Client: The target is a MafI family immunity protein from Streptomyces, possibly just one domain of it: MNHDREALIASWRRTRAHLDAARAYFAPLPGIDLSTTTEFLDHNELGLTFDCLVHLADDLGLPLDFWQHMDRAAREMRLYSDERHVPHREAADSCLRHLAVASERD

The starting design is a 69-residue minibinder: METPEERKKRLAKKVAEELKKVLKEAFELKAKIMEEIGEADEELREEVGREFDEFMLDLMKAIEKNEKV

Backbone model:
Amino acid sequence: MNHDREALIASWRRTRAHLDAARAYFAPLPGIDLSTTTEFLDHNELGLTFDCLVHLADDLGLPLDFWQHMDRAAREMRLYSDERHVPHREAADSCLRHLAVASERD
Amino acid sequence: METPEERKKRLAKKVAEELKKVLKEAFELKAKIMEEIGEADEELREEVGREFDEFMLDLMKAIEKNEKV
Repeated sequence: MNHDREALIASWRRTRAHLDAARAYFAPLPGIDLSTTTEFLDHNELGLTFDCLVHLADDLGLPLDFWQHMDRAAREMRLYSDERHVPHREAADSCLRHLAVASERD
Repeated sequence: METPEERKKRLAKKVAEELKKVLKEAFELKAKIMEEIGEADEELREEVGREFDEFMLDLMKAIEKNEKV
């Protein structure tokens, strides 16, 4: 009981930390509105936060470190499963594509 | 004097701000509905949650589209 709860809380903390780190890559970019992303984070909607960040990043050419944070958040939330009804599948697929491209440029 | 392009951008910004208000209301509605369902039916709770999440994601995309005008 307690160790299962602690593991879940630890996973949430790691996921949030990765999403926070990824979000920080938008701070020096003028004209980017993070209010919706922040609203999702404030409500602890980590999956929707992930969707927002992928959507915002889709055409910005962000560095490998950004996509590595996104990849680790997706792994913590198990977004890469091949099972039916995996939430956030479109965003997770986009994340994998971006990660692959960014890794080849590194 | 406002040009047609300046008016378009101003109106799009107003639409984005109103959609952000709808997003905040959607969070409140989701919370009330989830409390009404309670713990009695986990399958229903998950399905309703997916519907809200899809709606909120569509709102986010609409907000961004209007902010880019």

Where do they meet?

Consultant: Every structure and binding effect I describe is computed, not measured. Two binder helices lie over the target's F40, L48 and H55, a patch bordered by its acidic D33, E39, E45 and D51. Each variant is compared with the current lead, initially the starting design.

Client: Binder F27 rests against target E39, F40, H43 and E45, and binder L57 against target D51. Does F27L with L57E leave predicted binding unchanged?

Consultant: Yes, about unchanged, so neither is kept. The binder adopts a different pose, where neither new residue holds a steady contact. The pairing hides what each does alone.

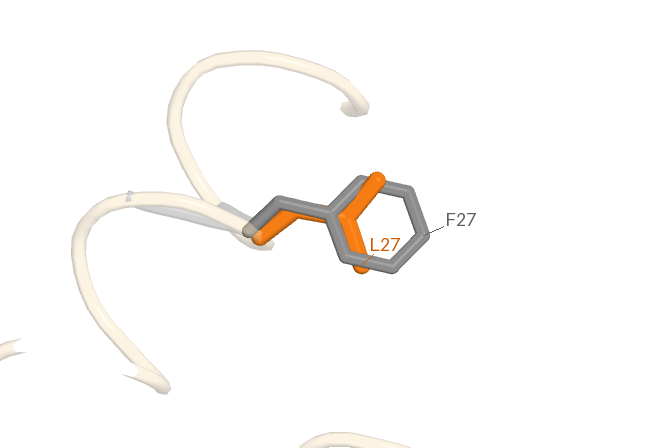
F27L, with the old binder laid onto the new pose and no target residue near enough to draw; close-ups show old side chains gray, new ones orange and target residues blue. Each close-up shows one of several predicted models, with close polar atoms joined by dashes; the text goes by what most predictions agree on, which may be fewer bonds.

Client: Binder K61 lies against target H55. After K61Q, is the binder predicted to attach better?

Consultant: No, less well, and the lysine stays. No reliable pose emerges. Glutamine may lack the reach or charge that suits this acidic target.

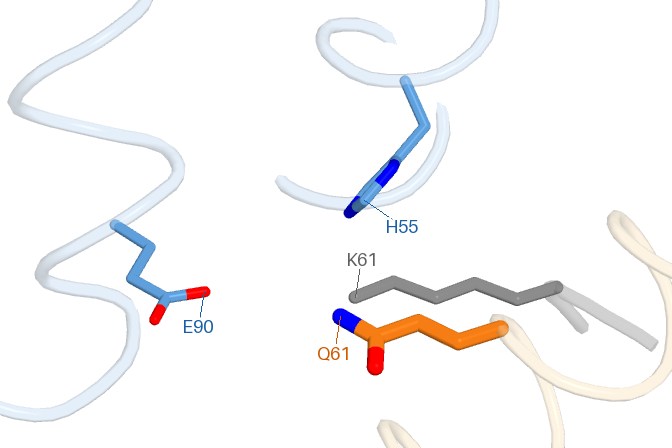
K61Q with target H55 and E90.

Client: Tell me whether K61T, replacing that same lysine on target H55, gains or loses predicted affinity.

Consultant: It loses affinity and is dropped, again with an uncertain pose. Threonine is shorter still, uncharged and less comfortable in a helix, any of which could contribute.

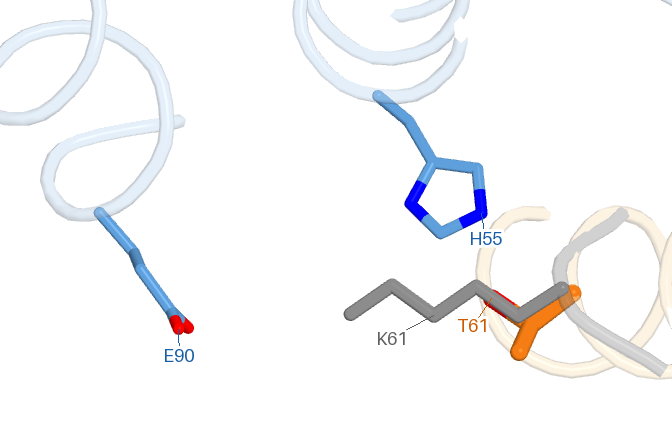
K61T with target H55 and E90.

Client: Binder K20 forms a salt bridge with target D33 and a hydrogen bond to S35. What would you anticipate from K20R?

Consultant: Essentially no change in predicted binding, so it is not adopted. Arginine keeps both interactions and adds a hydrogen bond to target T36. Binder E54 gains target P87, while binder M60 loses target F40. Either positive side chain seems to serve.

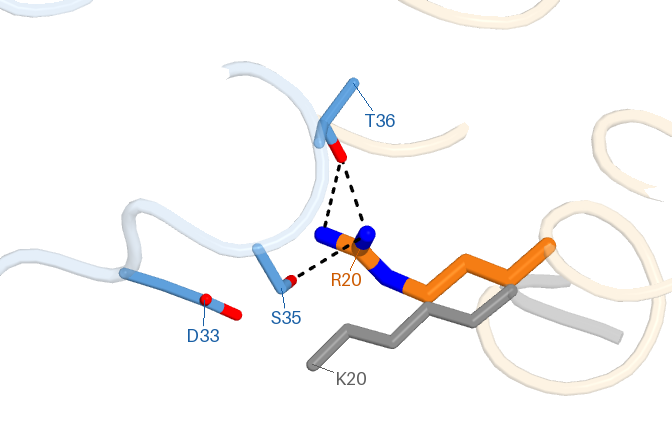
K20R with target D33, S35 and T36.

Client: Is complex formation predicted to be favoured or disfavoured by F27I, replacing the ring against target E39, F40, H43 and E45?

Consultant: Strongly favoured, and this becomes the current lead. Isoleucine keeps the first three contacts and releases E45. Binder L23 now meets target T36 and binder K30 packs against target E45. Binder K24 trades its salt bridge with target E39 for packing, and binder M60 loses target F40. A smaller hydrophobic side chain probably lets the first helix settle more snugly.

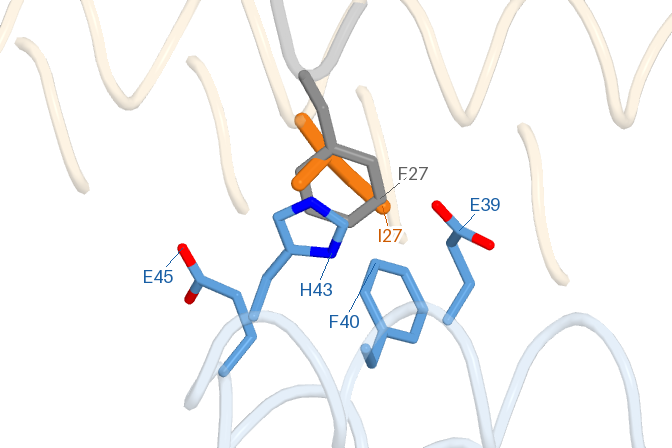
F27I with target E39, F40, H43 and E45.

Client: In this lead, binder K61 touches target H55 and forms a salt bridge with E90, while binder I63 grazes target T36. Judge K61Y with I63L: does predicted binding drop?

Consultant: Yes, sharply, and both are discarded. Tyrosine keeps H55 but loses the salt bridge, and leucine still only grazes T36. Binder R50, D53 and E67 lose their packing on target P87, L48 and D33, respectively. The missing charge would fit the other results at position 61, but I63L may share the blame.

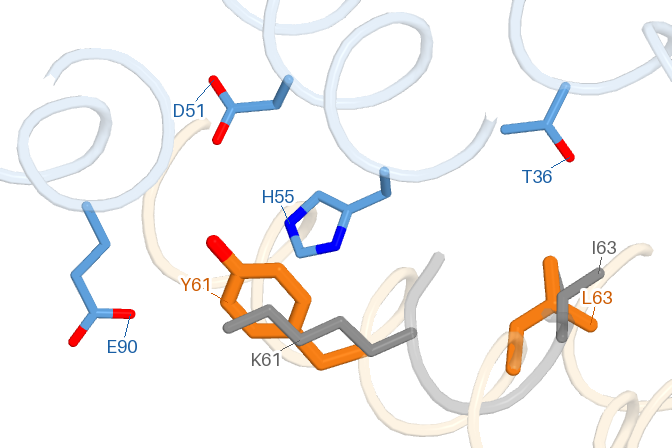
K61Y and I63L with target T36, D51, H55 and E90.

Client: Binder D53 rests on target L48 and P87, near the like charge of E45. Does D53H leave predicted binding unchanged?

Consultant: No, binding goes down, so aspartate stays. Histidine keeps L48 and P87, adds packing on target H88, and hydrogen-bonds to target D51 and H88, while binder R50 loses target P87. These contacts do not readily explain the decline.

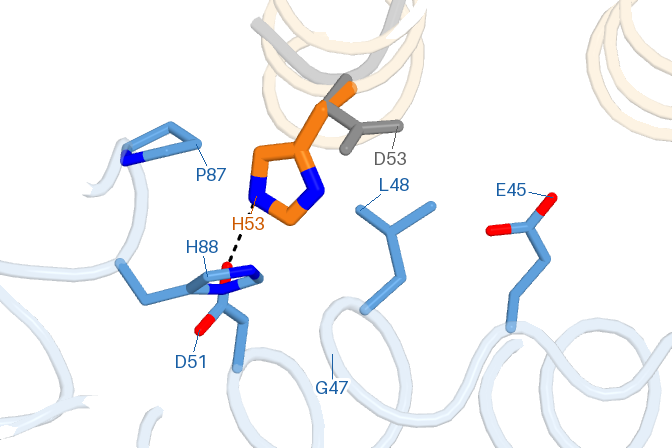
D53H with target E45, G47, L48, D51, P87 and H88.

Client: Binder K30 packs against target E45 and forms a salt bridge with it. Is the binder expected to attach better after K30L?

Consultant: No, far less well, and it is rejected. The pose becomes unreliable. Leucine cannot pair with a carboxylate, which suggests that this salt bridge helps anchor the binder.

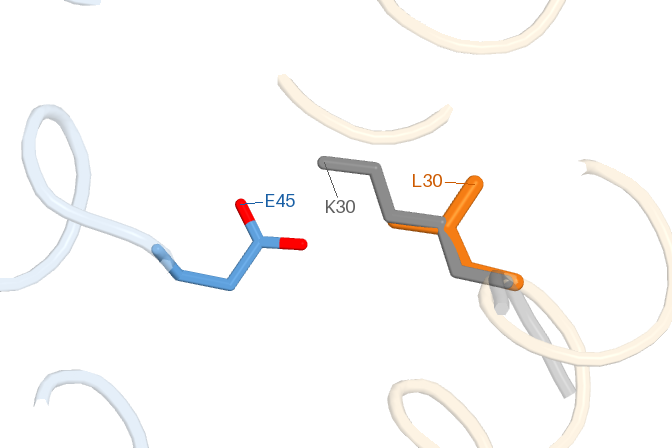
K30L with target E45, the variant laid onto the earlier design's pose.

Client: Binder D53 still sits on target L48 and P87, close to E45. Does D53L gain or lose predicted affinity?

Consultant: Neither, so the current lead stands. Leucine keeps L48 and P87 and adds target H88, but binder R50 and E54 lose target P87, and binder E67 loses target D33. Neither replacement benefits from removing the negative charge, so repulsion from E45 may cost little.

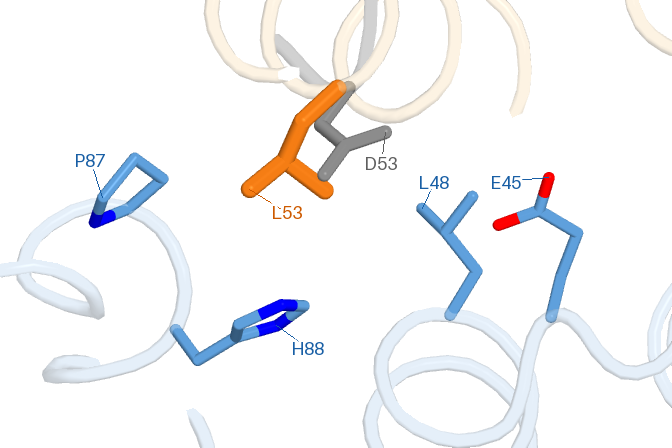
D53L with target E45, L48, P87 and H88.

Client: Binder E46 touches target R84 and forms a salt bridge with it. What do you expect from E46L?

Consultant: Essentially no change in predicted binding, and it is not kept. Leucine finds no lasting contact. The bridge appears dispensable, perhaps because water competes well for charges at an interface's edge.

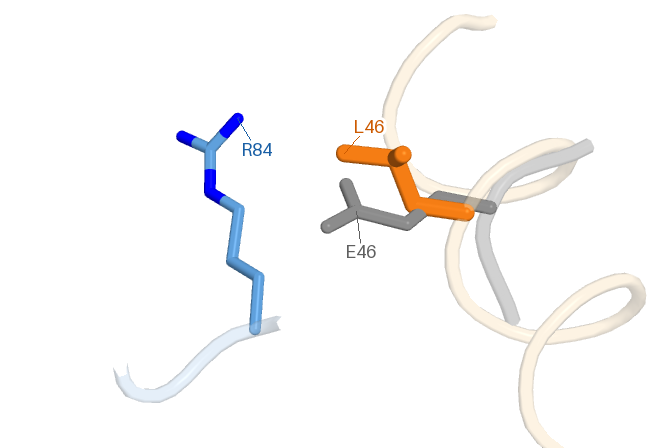
E46L with target R84.

Client: Binder I27 lies against target E39, F40 and H43. Does I27N favour or disfavour the modelled complex?

Consultant: It strongly disfavours it, leaving no dependable pose, so isoleucine stays. Asparagine is fairly similar in size but polar, and probably cannot replace hydrophobic packing against F40.

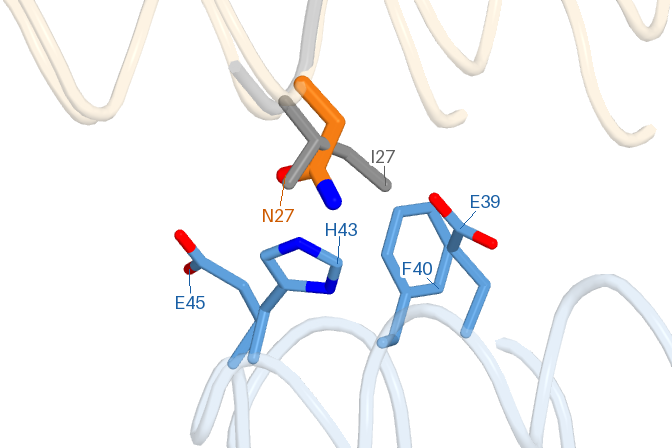
I27N with target E39, F40, H43 and E45.

Client: Binder M56 contacts target F40 and L48. Judge M56L: does predicted binding drop?

Consultant: No, it climbs, and M56L joins F27I in the current lead. Leucine touches the same two residues. Being less flexible than methionine, it may give up less freedom on settling against them.

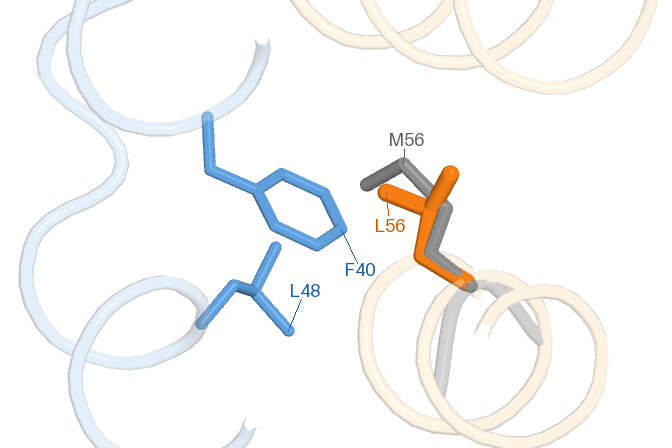
M56L with target F40 and L48.

Client: Binder E46 now only brushes target R84. Does E46L leave predicted binding unchanged in this background?

Consultant: Yes, about unchanged, and again it is set aside. Leucine has no steady partner, and binder K61 loses its packing on target H55. Position 46 seems to contribute little in either background.

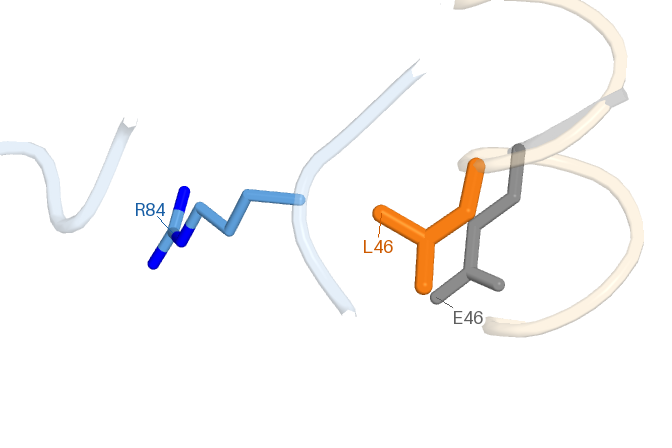
E46L in the M56L background, with target R84.

Client: Binder I27 still meets target E39, F40 and H43. After I27L, is the binder predicted to attach better?

Consultant: Yes, it attaches better, and leucine enters the current lead. It keeps all three contacts, and binder L23 gains target E39. Leucine suits helices better than isoleucine does, and its shape may fit more closely. This hints that L57E masked a benefit when paired with F27L, though the backgrounds differ.

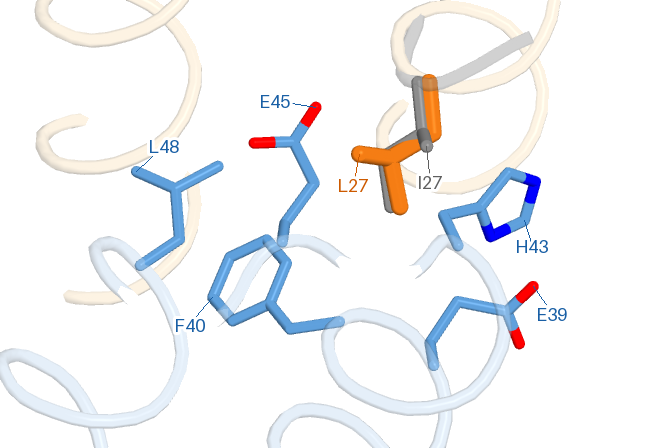
I27L with target E39, F40, H43, E45 and L48.

Client: Binder E54 touches target P87. Tell me whether E54W gains or loses predicted affinity.

Consultant: Neither, so glutamate stays. Tryptophan covers target V86 as well as P87, and binder E46 packs on target R84 again. However, binder L23, L56 and M60 lose target E39, F40 and T36, respectively. Gains at the edge may be cancelled by losses near the centre.

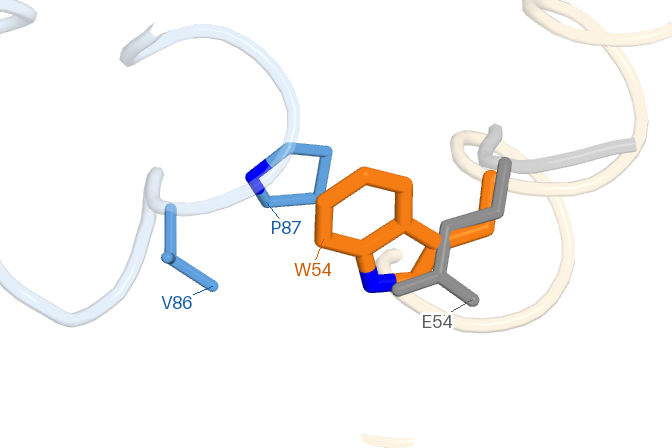
E54W with target V86 and P87.

Client: Binder L57 contacts target L48, D51 and P87. Binder E64 lies against target H55 and L56, hydrogen-bonding to H55. What would you anticipate from L57I with E64L?

Consultant: An improvement in predicted binding, and both are kept. Each retains its predecessor's packing partners, though the hydrogen bond goes. Binder M60 gains target D51 but loses T36, while binder L23 and L56 lose target E39 and F40, respectively. Leucine at 64 plausibly suits the target's L56 better than a charged side chain does, but neither substitution is tested alone, so neither can take the credit.

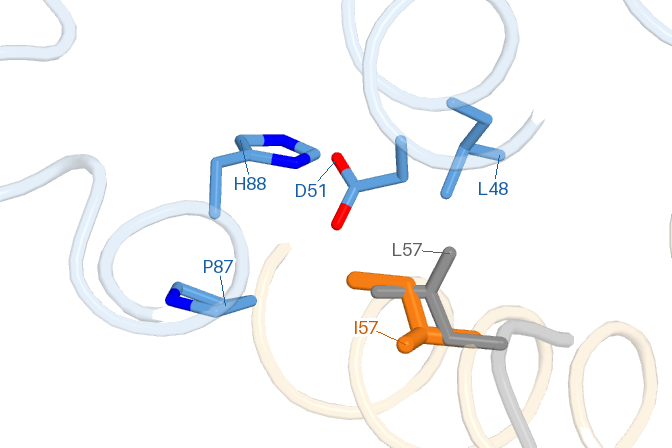
L57I with target L48, D51, P87 and H88.

Client: Which design is best overall?

Consultant: That one, carrying F27L, M56L, L57I and E64L relative to the start. Its modelled interface is confident and its predicted binding far better than the starting design's.

Its sequence is: METPEERKKRLAKKVAEELKKVLKEALELKAKIMEEIGEADEELREEVGREFDEFLIDLMKAILKNEKV

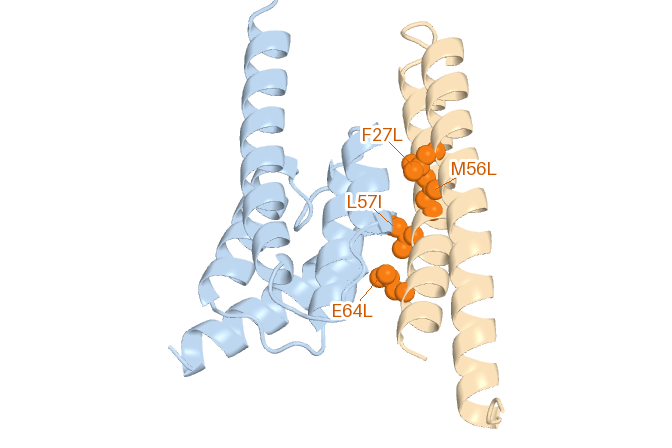
The whole final complex, with the target pale blue, the binder pale orange and side chains that differ from the start as orange spheres.

Client: What does this target want from a binder?

Consultant: The predictions favour a hydrophobic centre bordered by positive charges. Binder position 27, against target E39, F40 and H43, prefers a medium aliphatic side chain: leucine over isoleucine, and isoleucine over phenylalanine. Position 56, by target L48, prefers leucine to methionine. Binder I57 and L64 are favoured as a pair, meeting target L48, D51 and P87, and target H55 and L56, respectively. Binder L23 and M60 also cover target F40, though neither is varied.

Around that centre, the predictions favour keeping binder K30 opposite target E45, binder K61 beside target H55 and E90, and lysine or arginine at 20 opposite target D33. They argue against asparagine at 27, histidine at 53, and removing the lysine at 30 or 61. Extra hydrophobic bulk at binder positions 46, 53 or 54 brings no predicted gain, even where it adds contacts.